# A three-helix minibinder against a Calx-beta domain-containing protein

The surface covered by this minibinder, on a Calx-beta domain-containing protein from Bacteroidia, had two parts: a hydrophobic helix at the target's N-terminus, and a patch of strands and loops where nonpolar side chains lay among polar groups. All structures and effects on binding described here are a model's presumably reasonable guesses, not measurements.

Target sequence: MKKIIVMLLALVALCGCQKEEFEGFDMPFVKVTTTTGASQTVVLSNVNNINTYVVSVSSKMLTTALVVNYEIVVGDGLQEGVDYELVTTGNQLTFEPGIYDMPIRIKWLAHPVDETKDNTLTIRLTGNSQNLHLGVPGPDGLQKQLVIEKKN

Starting binder, 66 residues: QDARERPAYDAGLQFLIYFFYKFKIESDEEIEEVVDVIFKQFGLDPDNEEYRQQFINLLEEFRRSQ

A model of the two together, with the target as the first chain:
Amino acid sequence: MKKIIVMLLALVALCGCQKEEFEGFDMPFVKVTTTTGASQTVVLSNVNNINTYVVSVSSKMLTTALVVNYEIVVGDGLQEGVDYELVTTGNQLTFEPGIYDMPIRIKWLAHPVDETKDNTLTIRLTGNSQNLHLGVPGPDGLQKQLVIEKKN
Amino acid sequence: QDARERPAYDAGLQFLIYFFYKFKIESDEEIEEVVDVIFKQFGLDPDNEEYRQQFINLLEEFRRSQ
Repeated sequence: MKKIIVMLLALVALCGCQKEEFEGFDMPFVKVTTTTGASQTVVLSNVNNINTYVVSVSSKMLTTALVVNYEIVVGDGLQEGVDYELVTTGNQLTFEPGIYDMPIRIKWLAHPVDETKDNTLTIRLTGNSQNLHLGVPGPDGLQKQLVIEKKN
Repeated sequence: QDARERPAYDAGLQFLIYFFYKFKIESDEEIEEVVDVIFKQFGLDPDNEEYRQQFINLLEEFRRSQ
């Protein structure tokens, strides 16, 4: 049995595998990904499609609404109305208690890109009303932003 | 999106974050084995491919960040 699996099984056996036994490790956070949990993805420049991206909360049940702030950062190779349109507008999402996922939808437009330019659109979390971690806890802030590259 | 499964998903996710700081994942095979253990231990539906892919993608990002 591999060392990593032996250590994982030992931790599970010692901790009893219930959420309560990890309350000392309960570090609530917000993240943004594709529907499959990726923080990097590609869209093809020859299709028209509305894609759904997901902002998610991992925490104990909310007792008050959580406001999550985000920004859309667009590289110099993409233009709104030519390469994409923002179906979800604004810069905030509000999670009422019991809501853990909210969509950001972008319509991608069929239009070739200039491969010498920055053809990315990034959805970046910038803050929230309850001071939850941006991205997965740790020094790298995994999944605090989603980079979408439009490619020929 | 099953209301009963979301608490199990979040518990598994918090455990994975804890695990990331304790161990180094070195291969794609190890990623799949970790996800399988999490699914069994936290009672996640083995047919929930969306949750499975979310754990796989997070583990791949974690491995790349190390």

The binder's first helix reached both parts, its second lay against the target's N-terminal helix, and its third met the loops around target Thr36 and Leu142. Each candidate was made from, and compared with, the working design, meaning the best design up to that point.

## Candidate 1

Tyr9→Ile and Phe23→Pro in the first helix, with Gln41→Met in the second, lowered predicted affinity. Binder Tyr9 had hydrogen-bonded to target Lys31, Phe23 had rested against target Ile4, Met7 and Leu11, and Gln41 against target Val12. The candidate could not be placed reliably. Proline removes both the aromatic ring and a backbone hydrogen-bond donor, making it a plausible but unproven cause.

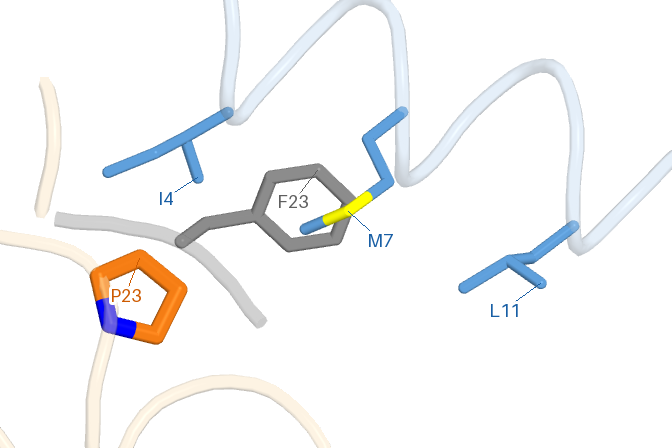
Phe23→Pro beside target Ile4, Met7 and Leu11, with the old side chain gray, the new one orange and target residues blue. These views use one predicted model apiece and draw its polar contacts as dashes; some don't hold up in repeat predictions, and the text doesn't count them.

## Candidate 2

The combination of Phe23→Leu, Glu50→Arg and Glu61→Lys underperformed in silico. In the binder's third helix, Glu50 had only grazed target Thr35, whereas Glu61 had hydrogen-bonded to the backbone and side chain of target Ser39. Lysine cannot accept hydrogen bonds as a carboxylate does, which may have mattered, as may the loss of the Phe23 ring. No dependable binding geometry emerged to distinguish these explanations.

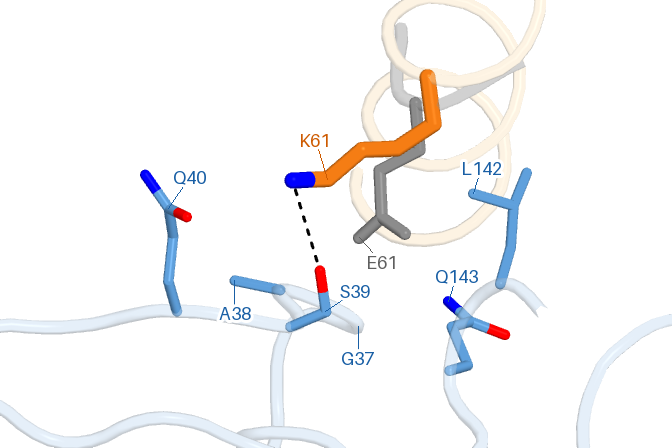
Glu61→Lys near target Ser39, Leu142 and Gln143.

## Candidate 3

Predicted affinity fell with Gln14→Leu and Ser65→His. Midway along the binder's first helix, Gln14 had hydrogen-bonded to target Ser58 and the backbone of target Met27; leucine made neither bond and only brushed the nearby loop. In the third helix, His65 contacted target Asp140 and Leu142 but lacked serine's hydrogen bond to Asp140. Either loss of polar contact could have been responsible.

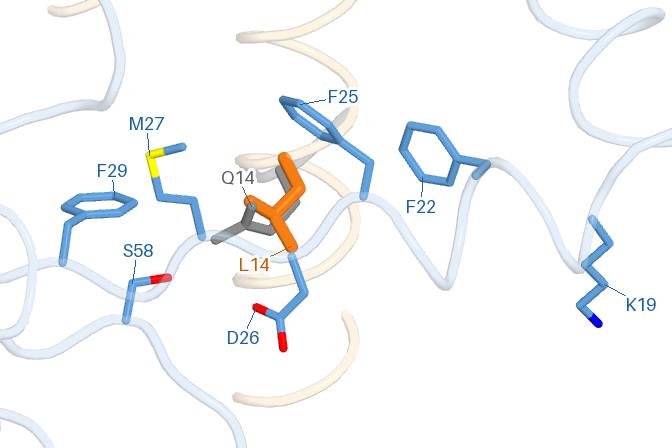
Gln14→Leu among target Phe25, Asp26, Met27 and Ser58.

## Candidate 4

Gln41→Lys alone left predicted affinity about level, and it was not kept. Lysine leaned on target Val12 as glutamine had, suggesting that this second-helix contact relied on the aliphatic stem the two share more than on the polar tip.

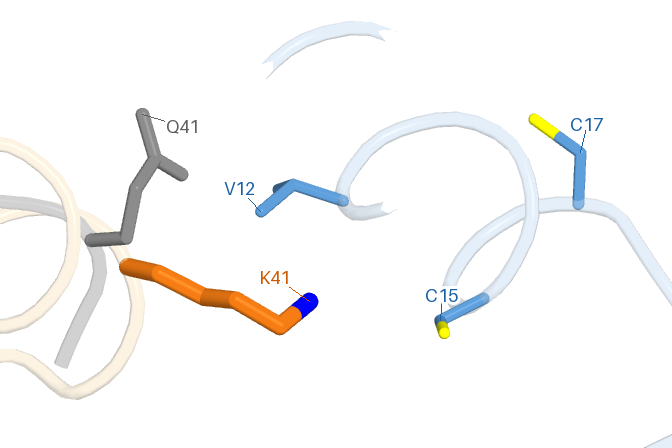
Gln41→Lys beside target Val12, Cys15 and Cys17.

## Candidate 5

With Glu29→Val, Glu30→Trp and Val34→Asn, all in the second helix, predicted affinity fell sharply. Binder Glu29 had formed a salt bridge with target Lys2, while Glu30 and Val34 had lain against target Ile4 and Leu8, respectively. The new complex was too uncertain to read. Removing a charge pair and putting a polar amide against leucine would both be expected to weaken the hold on this helix.

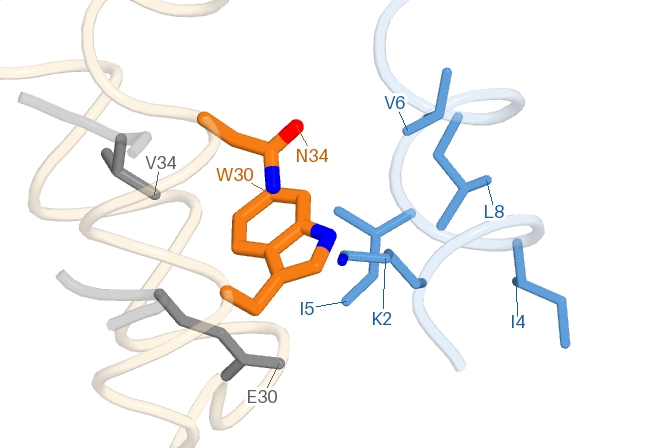
Glu30→Trp and Val34→Asn along target Lys2, Ile4, Ile5 and Leu8.

## Candidate 6

A candidate carrying Ile17→Tyr, Gln41→Phe and Gln54→Asn roughly matched the working design in silico and was set aside. Binder Tyr17 kept isoleucine's contacts with target Met27 and Pro137, exchanging Phe29 and Val136 for Gly138. Binder Phe41 found no consistent partner, and the shorter Asn54 only skimmed the target's Thr36 loop. These thinner contacts did not explain the unchanged outcome.

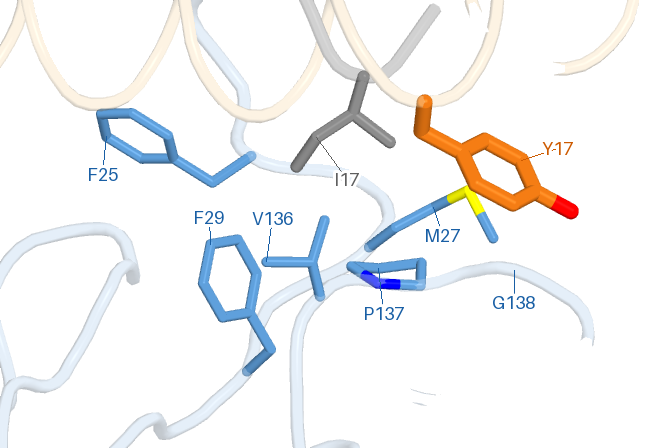
Ile17→Tyr among target Met27, Phe29, Val136, Pro137 and Gly138.

## Candidate 7

Gln53→Glu made no appreciable difference to predicted affinity and was not adopted. This third-helix position touched target Thr36 with either side chain. The two are nearly the same shape, and the contact appeared indifferent to the added charge.

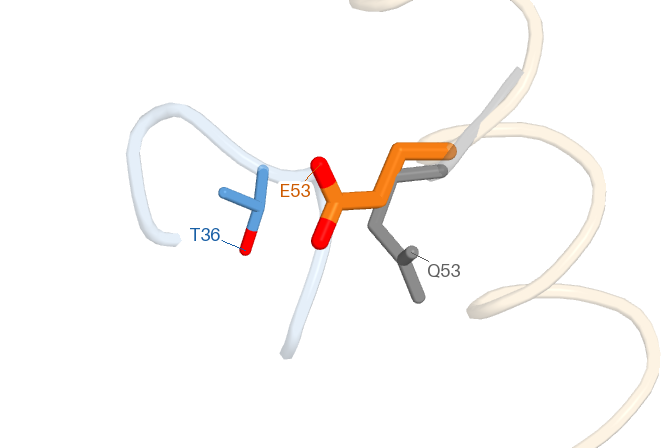
Gln53→Glu next to target Thr36.

## Candidate 8

Together, Gln14→Glu and Val37→Gln underperformed in silico. Binder Glu14 traded the hydrogen bonds to target Met27 and Ser58 for bonds to the backbone of target Phe25 and Asp26, bringing its negative charge close to that of Asp26. In the second helix, Gln37 put a polar side chain against target Ile5 and Leu8, where valine had met Leu8 and Leu9. Charge repulsion and a poorer hydrophobic match were both plausible costs.

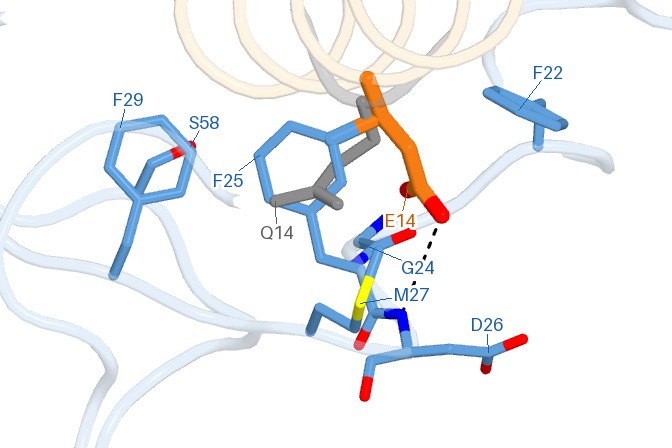
Gln14→Glu with target Phe25, Asp26, Met27 and Ser58.

## Candidate 9

Predicted affinity held steady with Val34→Phe, so valine stayed. The ring sat against target Leu8, just as valine had, and gained no further partner. The site apparently had room for a larger hydrophobic group without rewarding it.

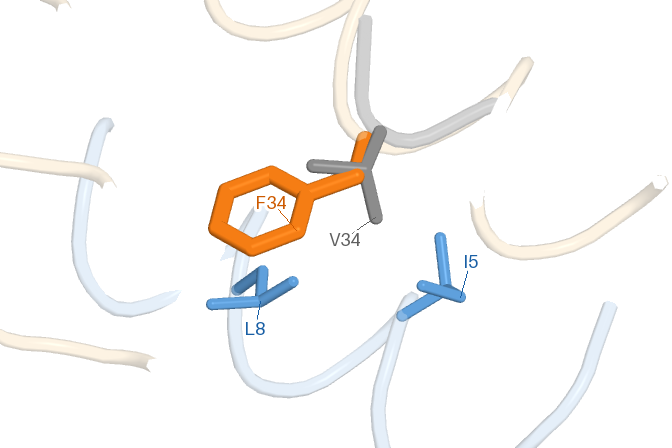
Val34→Phe beside target Ile5 and Leu8.

## Candidate 10

Glu29→Ser, Glu30→Ser and Phe42→Met brought a large fall in predicted affinity. Binder Phe42 had made only glancing contact with target Cys17 and Phe22, while the two glutamates had engaged target Lys2 and Ile4. No trustworthy placement was found. Candidate 5 had also lost both glutamates, which hinted that their charge or reach mattered, although neither was changed alone.

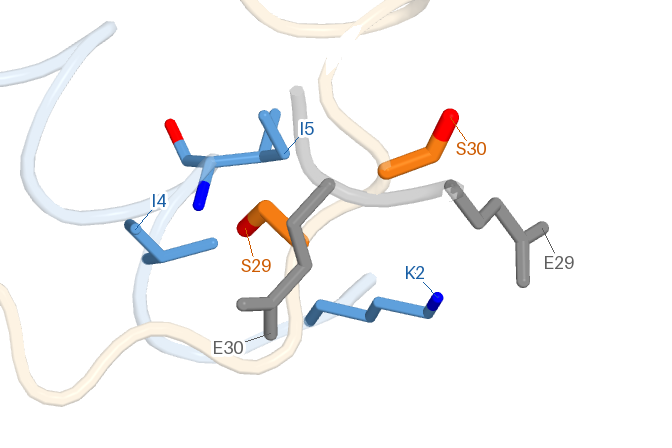
Glu29→Ser and Glu30→Ser, laid onto the working design's pose, near target Lys2, Ile4 and Ile5.

## Candidate 11

With Pro7→Glu and Gln14→His, predicted affinity rose, and both entered the working design. Binder His14 preserved the hydrogen bonds to target Ser58 and the Met27 backbone, and added packing against target Asp26, Met27 and Phe29. It thus offered the polarity leucine had lacked without glutamate's negative charge, a likely advantage. Binder Glu7 had no persistent target contact, but replacing proline may have steadied the first helix, so the credit could not be divided.

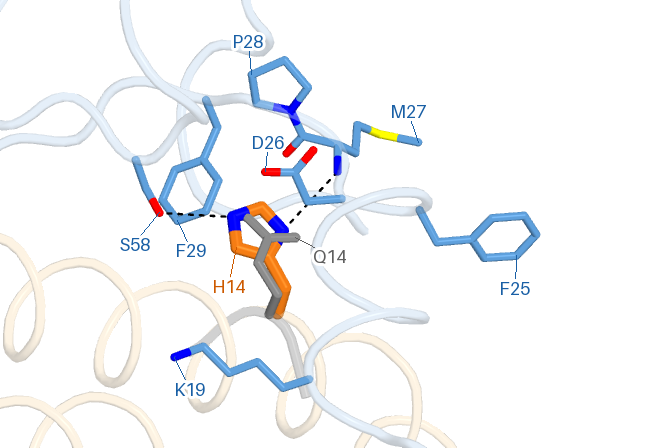
Gln14→His among target Asp26, Met27, Phe29 and Ser58.

## Candidate 12

The set of Phe19→Trp, Tyr21→Leu and Asn57→Asp underperformed by a wide margin in silico. Binder Phe19 had touched target Leu11, and Tyr21 had lain over target Gly138 and Pro139. Binder Asn57 had hydrogen-bonded to the backbone of target Thr36. Tryptophan may have been too bulky, or aspartate may have missed the amide's donor group, but the binder's position was too uncertain to tell.

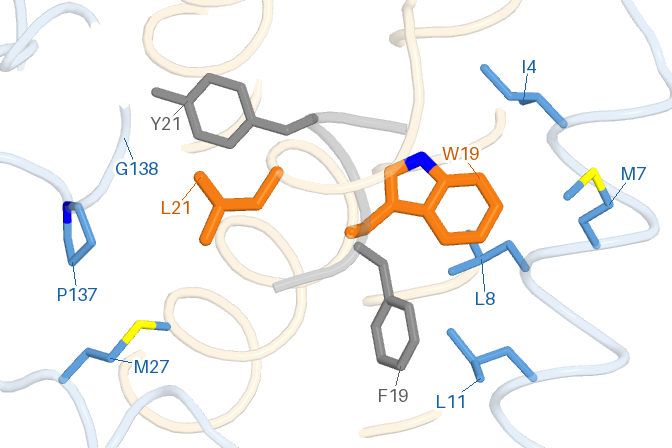
Phe19→Trp and Tyr21→Leu with target Leu8, Leu11, Pro137 and Gly138.

## Candidate 13

Arg4→Glu and Leu13→Glu, both in the first helix, lowered predicted affinity. Binder Glu13 retained leucine's contact with target Phe29 and added a salt bridge to target Lys31 and a hydrogen bond to target Ser58. However, binder Asp10 lost its hold on that serine, and binder Phe19 left target Leu11. Those losses may have outweighed the gains. Position 4 had no stable target contact either way, though its charge reversal could have acted indirectly.

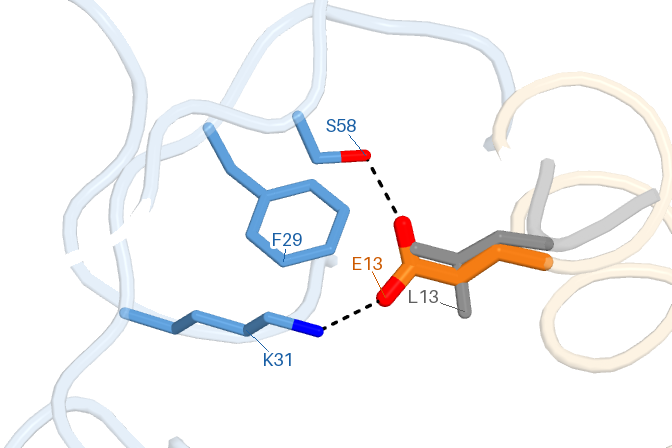
Leu13→Glu facing target Phe29, Lys31 and Ser58.

## Candidate 14

Ala11→Tyr performed about as well as the working design in silico and was not retained. Alanine had scarcely reached target Phe22, whereas tyrosine lay against target Gly24 and Phe25. Meanwhile binder His14 lost its packing with target Met27, and binder Gln54 its hydrogen bond to target Lys31, perhaps cancelling the benefit.

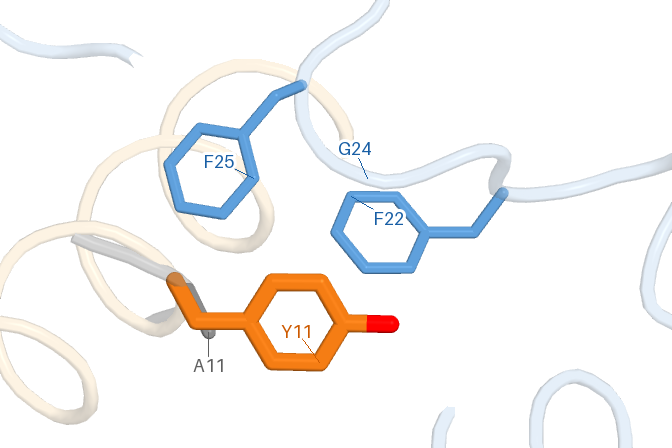
Ala11→Tyr beside target Phe22, Gly24 and Phe25.

## Candidate 15

The candidate with Asp2→Ser, Lys40→Glu and Phe62→Met outperformed the working design in silico and replaced it. Of these positions only 62, in the third helix, consistently touched the target, meeting its Leu142 before and after. Binder Gln54 shifted its hydrogen bonding from target Lys31 to the backbone of target Thr35 and Thr36. Flexible methionine may have let the helix settle differently, but the two charge changes could also have contributed.

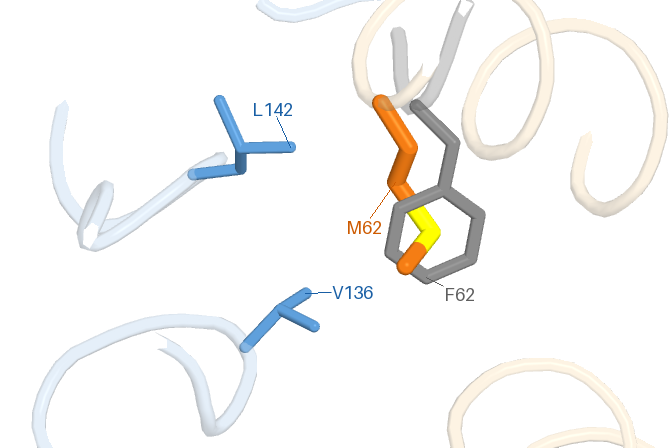
Phe62→Met near target Val136 and Leu142.

## Candidate 16

Ala3→Ile, Leu13→Glu and Glu50→Leu raised predicted affinity, and all were carried forward. Binder Ile3 reached target Met61 and binder Leu50 settled against target Thr36, adding nonpolar contact where there had been little. Binder Glu13 again engaged target Phe29, Lys31 and Ser58, and binder Asp10 again lost its hydrogen bond to the serine. Since candidate 13 had made the same salt bridge and fared worse, the accompanying substitutions or the changed background probably made the difference.

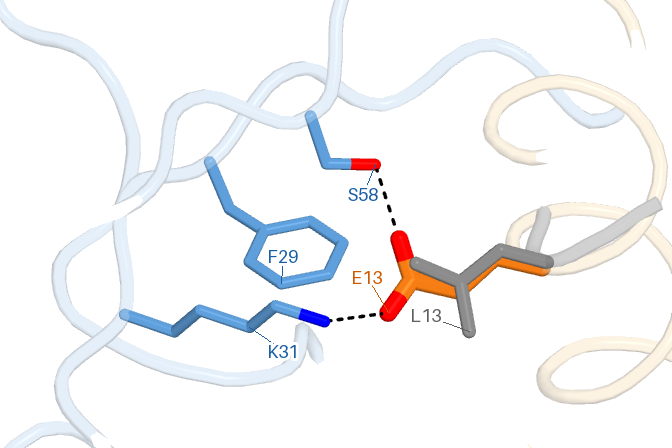
Leu13→Glu with target Phe29, Lys31 and Ser58.

## Candidate 17

After Ile17→Leu and Val37→Leu, predicted affinity fell steeply. Binder Leu17 still touched target Phe29 and Val136, while position 37 moved from target Ile5 and Leu8 to Leu8 and Leu9. Binder Glu33 lost its salt bridge to target Lys2, and binder Tyr18 its contact with target Leu11. The longer side chain at 37 may have displaced the target's helix, though the contacts only partly explained so large an effect from such conservative changes.

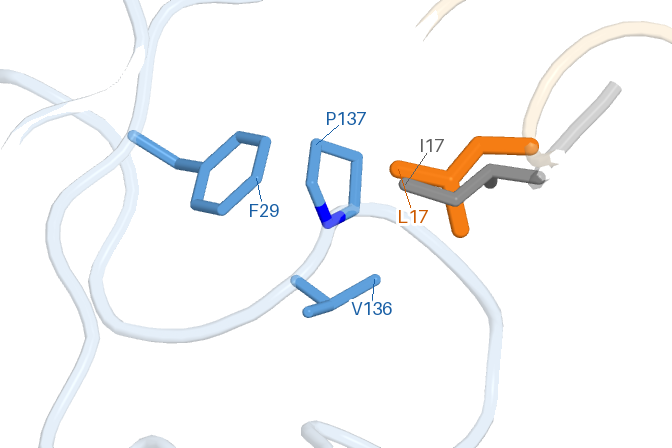
Ile17→Leu beside target Phe29, Val136 and Pro137.

## Candidate 18

On its own, Asp10→Asn outperformed the working design in silico and was kept. Aspartate had merely rested against target Ser58. Asparagine held that contact, reached target Phe25 and hydrogen-bonded to the backbone of target Val57 and Ser59, although binder Arg6 gave up its bonds to the target's backbone. The amide can donate as well as accept hydrogen bonds, which probably suited this site, and it may also have relieved repulsion with binder Glu13, one turn away.

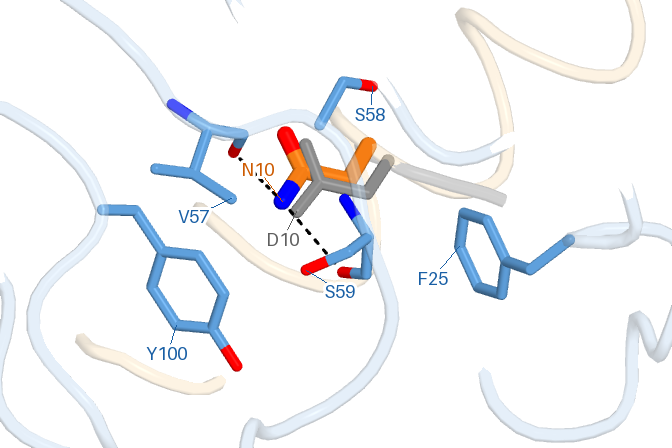
Asp10→Asn among target Phe25, Val57, Ser58 and Ser59.

## Candidate 19

Tyr21→Arg and Ser27→Thr left predicted affinity essentially unchanged, and neither was adopted. By this stage binder Tyr21 had no lasting target contact, and arginine only brushed target Pro137 and Gly138. Position 27, in a binder loop, had no regular partner with either side chain, so there was probably little to gain or lose.

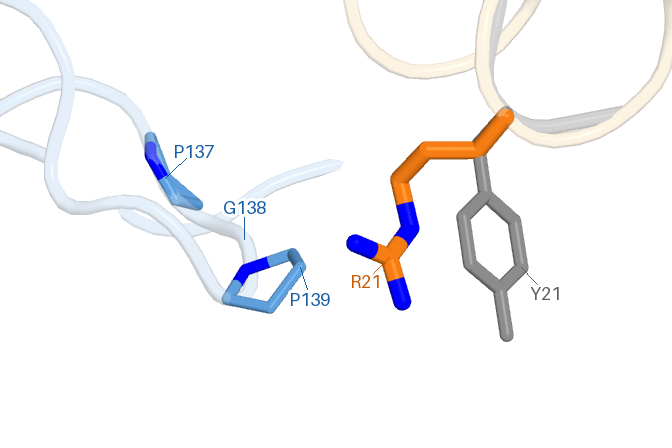
Tyr21→Arg near target Pro137, Gly138 and Pro139.

## The final design

The best design was candidate 18, which far outperformed the starting binder in silico and had a confidently predicted interface. It carried Asp2→Ser, Ala3→Ile, Pro7→Glu, Asp10→Asn, Leu13→Glu, Gln14→His, Lys40→Glu, Glu50→Leu and Phe62→Met.

Final sequence: QSIREREAYNAGEHFLIYFFYKFKIESDEEIEEVVDVIFEQFGLDPDNELYRQQFINLLEEMRRSQ

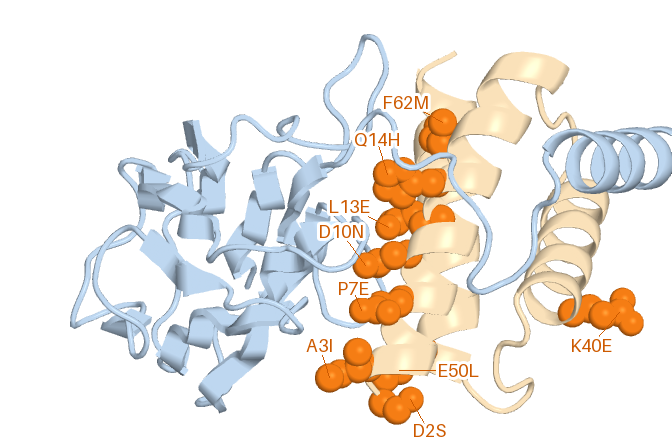
The whole final complex, with the target pale blue, the binder pale orange and side chains that differ from the start as orange spheres.

## What this target wants from a binder

Around target Ser58, the predictions favored side chains that both pack and hydrogen-bond: asparagine at binder position 10, the only gain traced to a single substitution, and histidine at 14. Leucine and glutamate at 14 appeared only in candidates that underperformed. Nearby, binder Arg6 paired with target Asp101 and binder Glu13 with target Lys31, though the latter bridge did not guarantee a gain.

Along the target's N-terminal helix, the favored designs kept a hydrophobic face of binder Phe15, Tyr18, Phe19, Phe23, Val34 and Val37, with binder Glu29 and Glu33 beside target Lys2. Over the target's loops, they kept hydrogen-bonding residues at binder positions 54, 57, 61 and 65, and nonpolar ones at 17, 58 and 62 against target Val136 and Leu142.

The predictions argued against removing binder Glu29 and Glu30 together, or putting leucine at both 17 and 37. They also counseled caution in replacing binder Phe19, Phe23, Asn57 or Glu61, although all these warnings came from combined substitutions. Extra aromatic bulk at binder position 11 or 34 was tolerated but brought no predicted gain.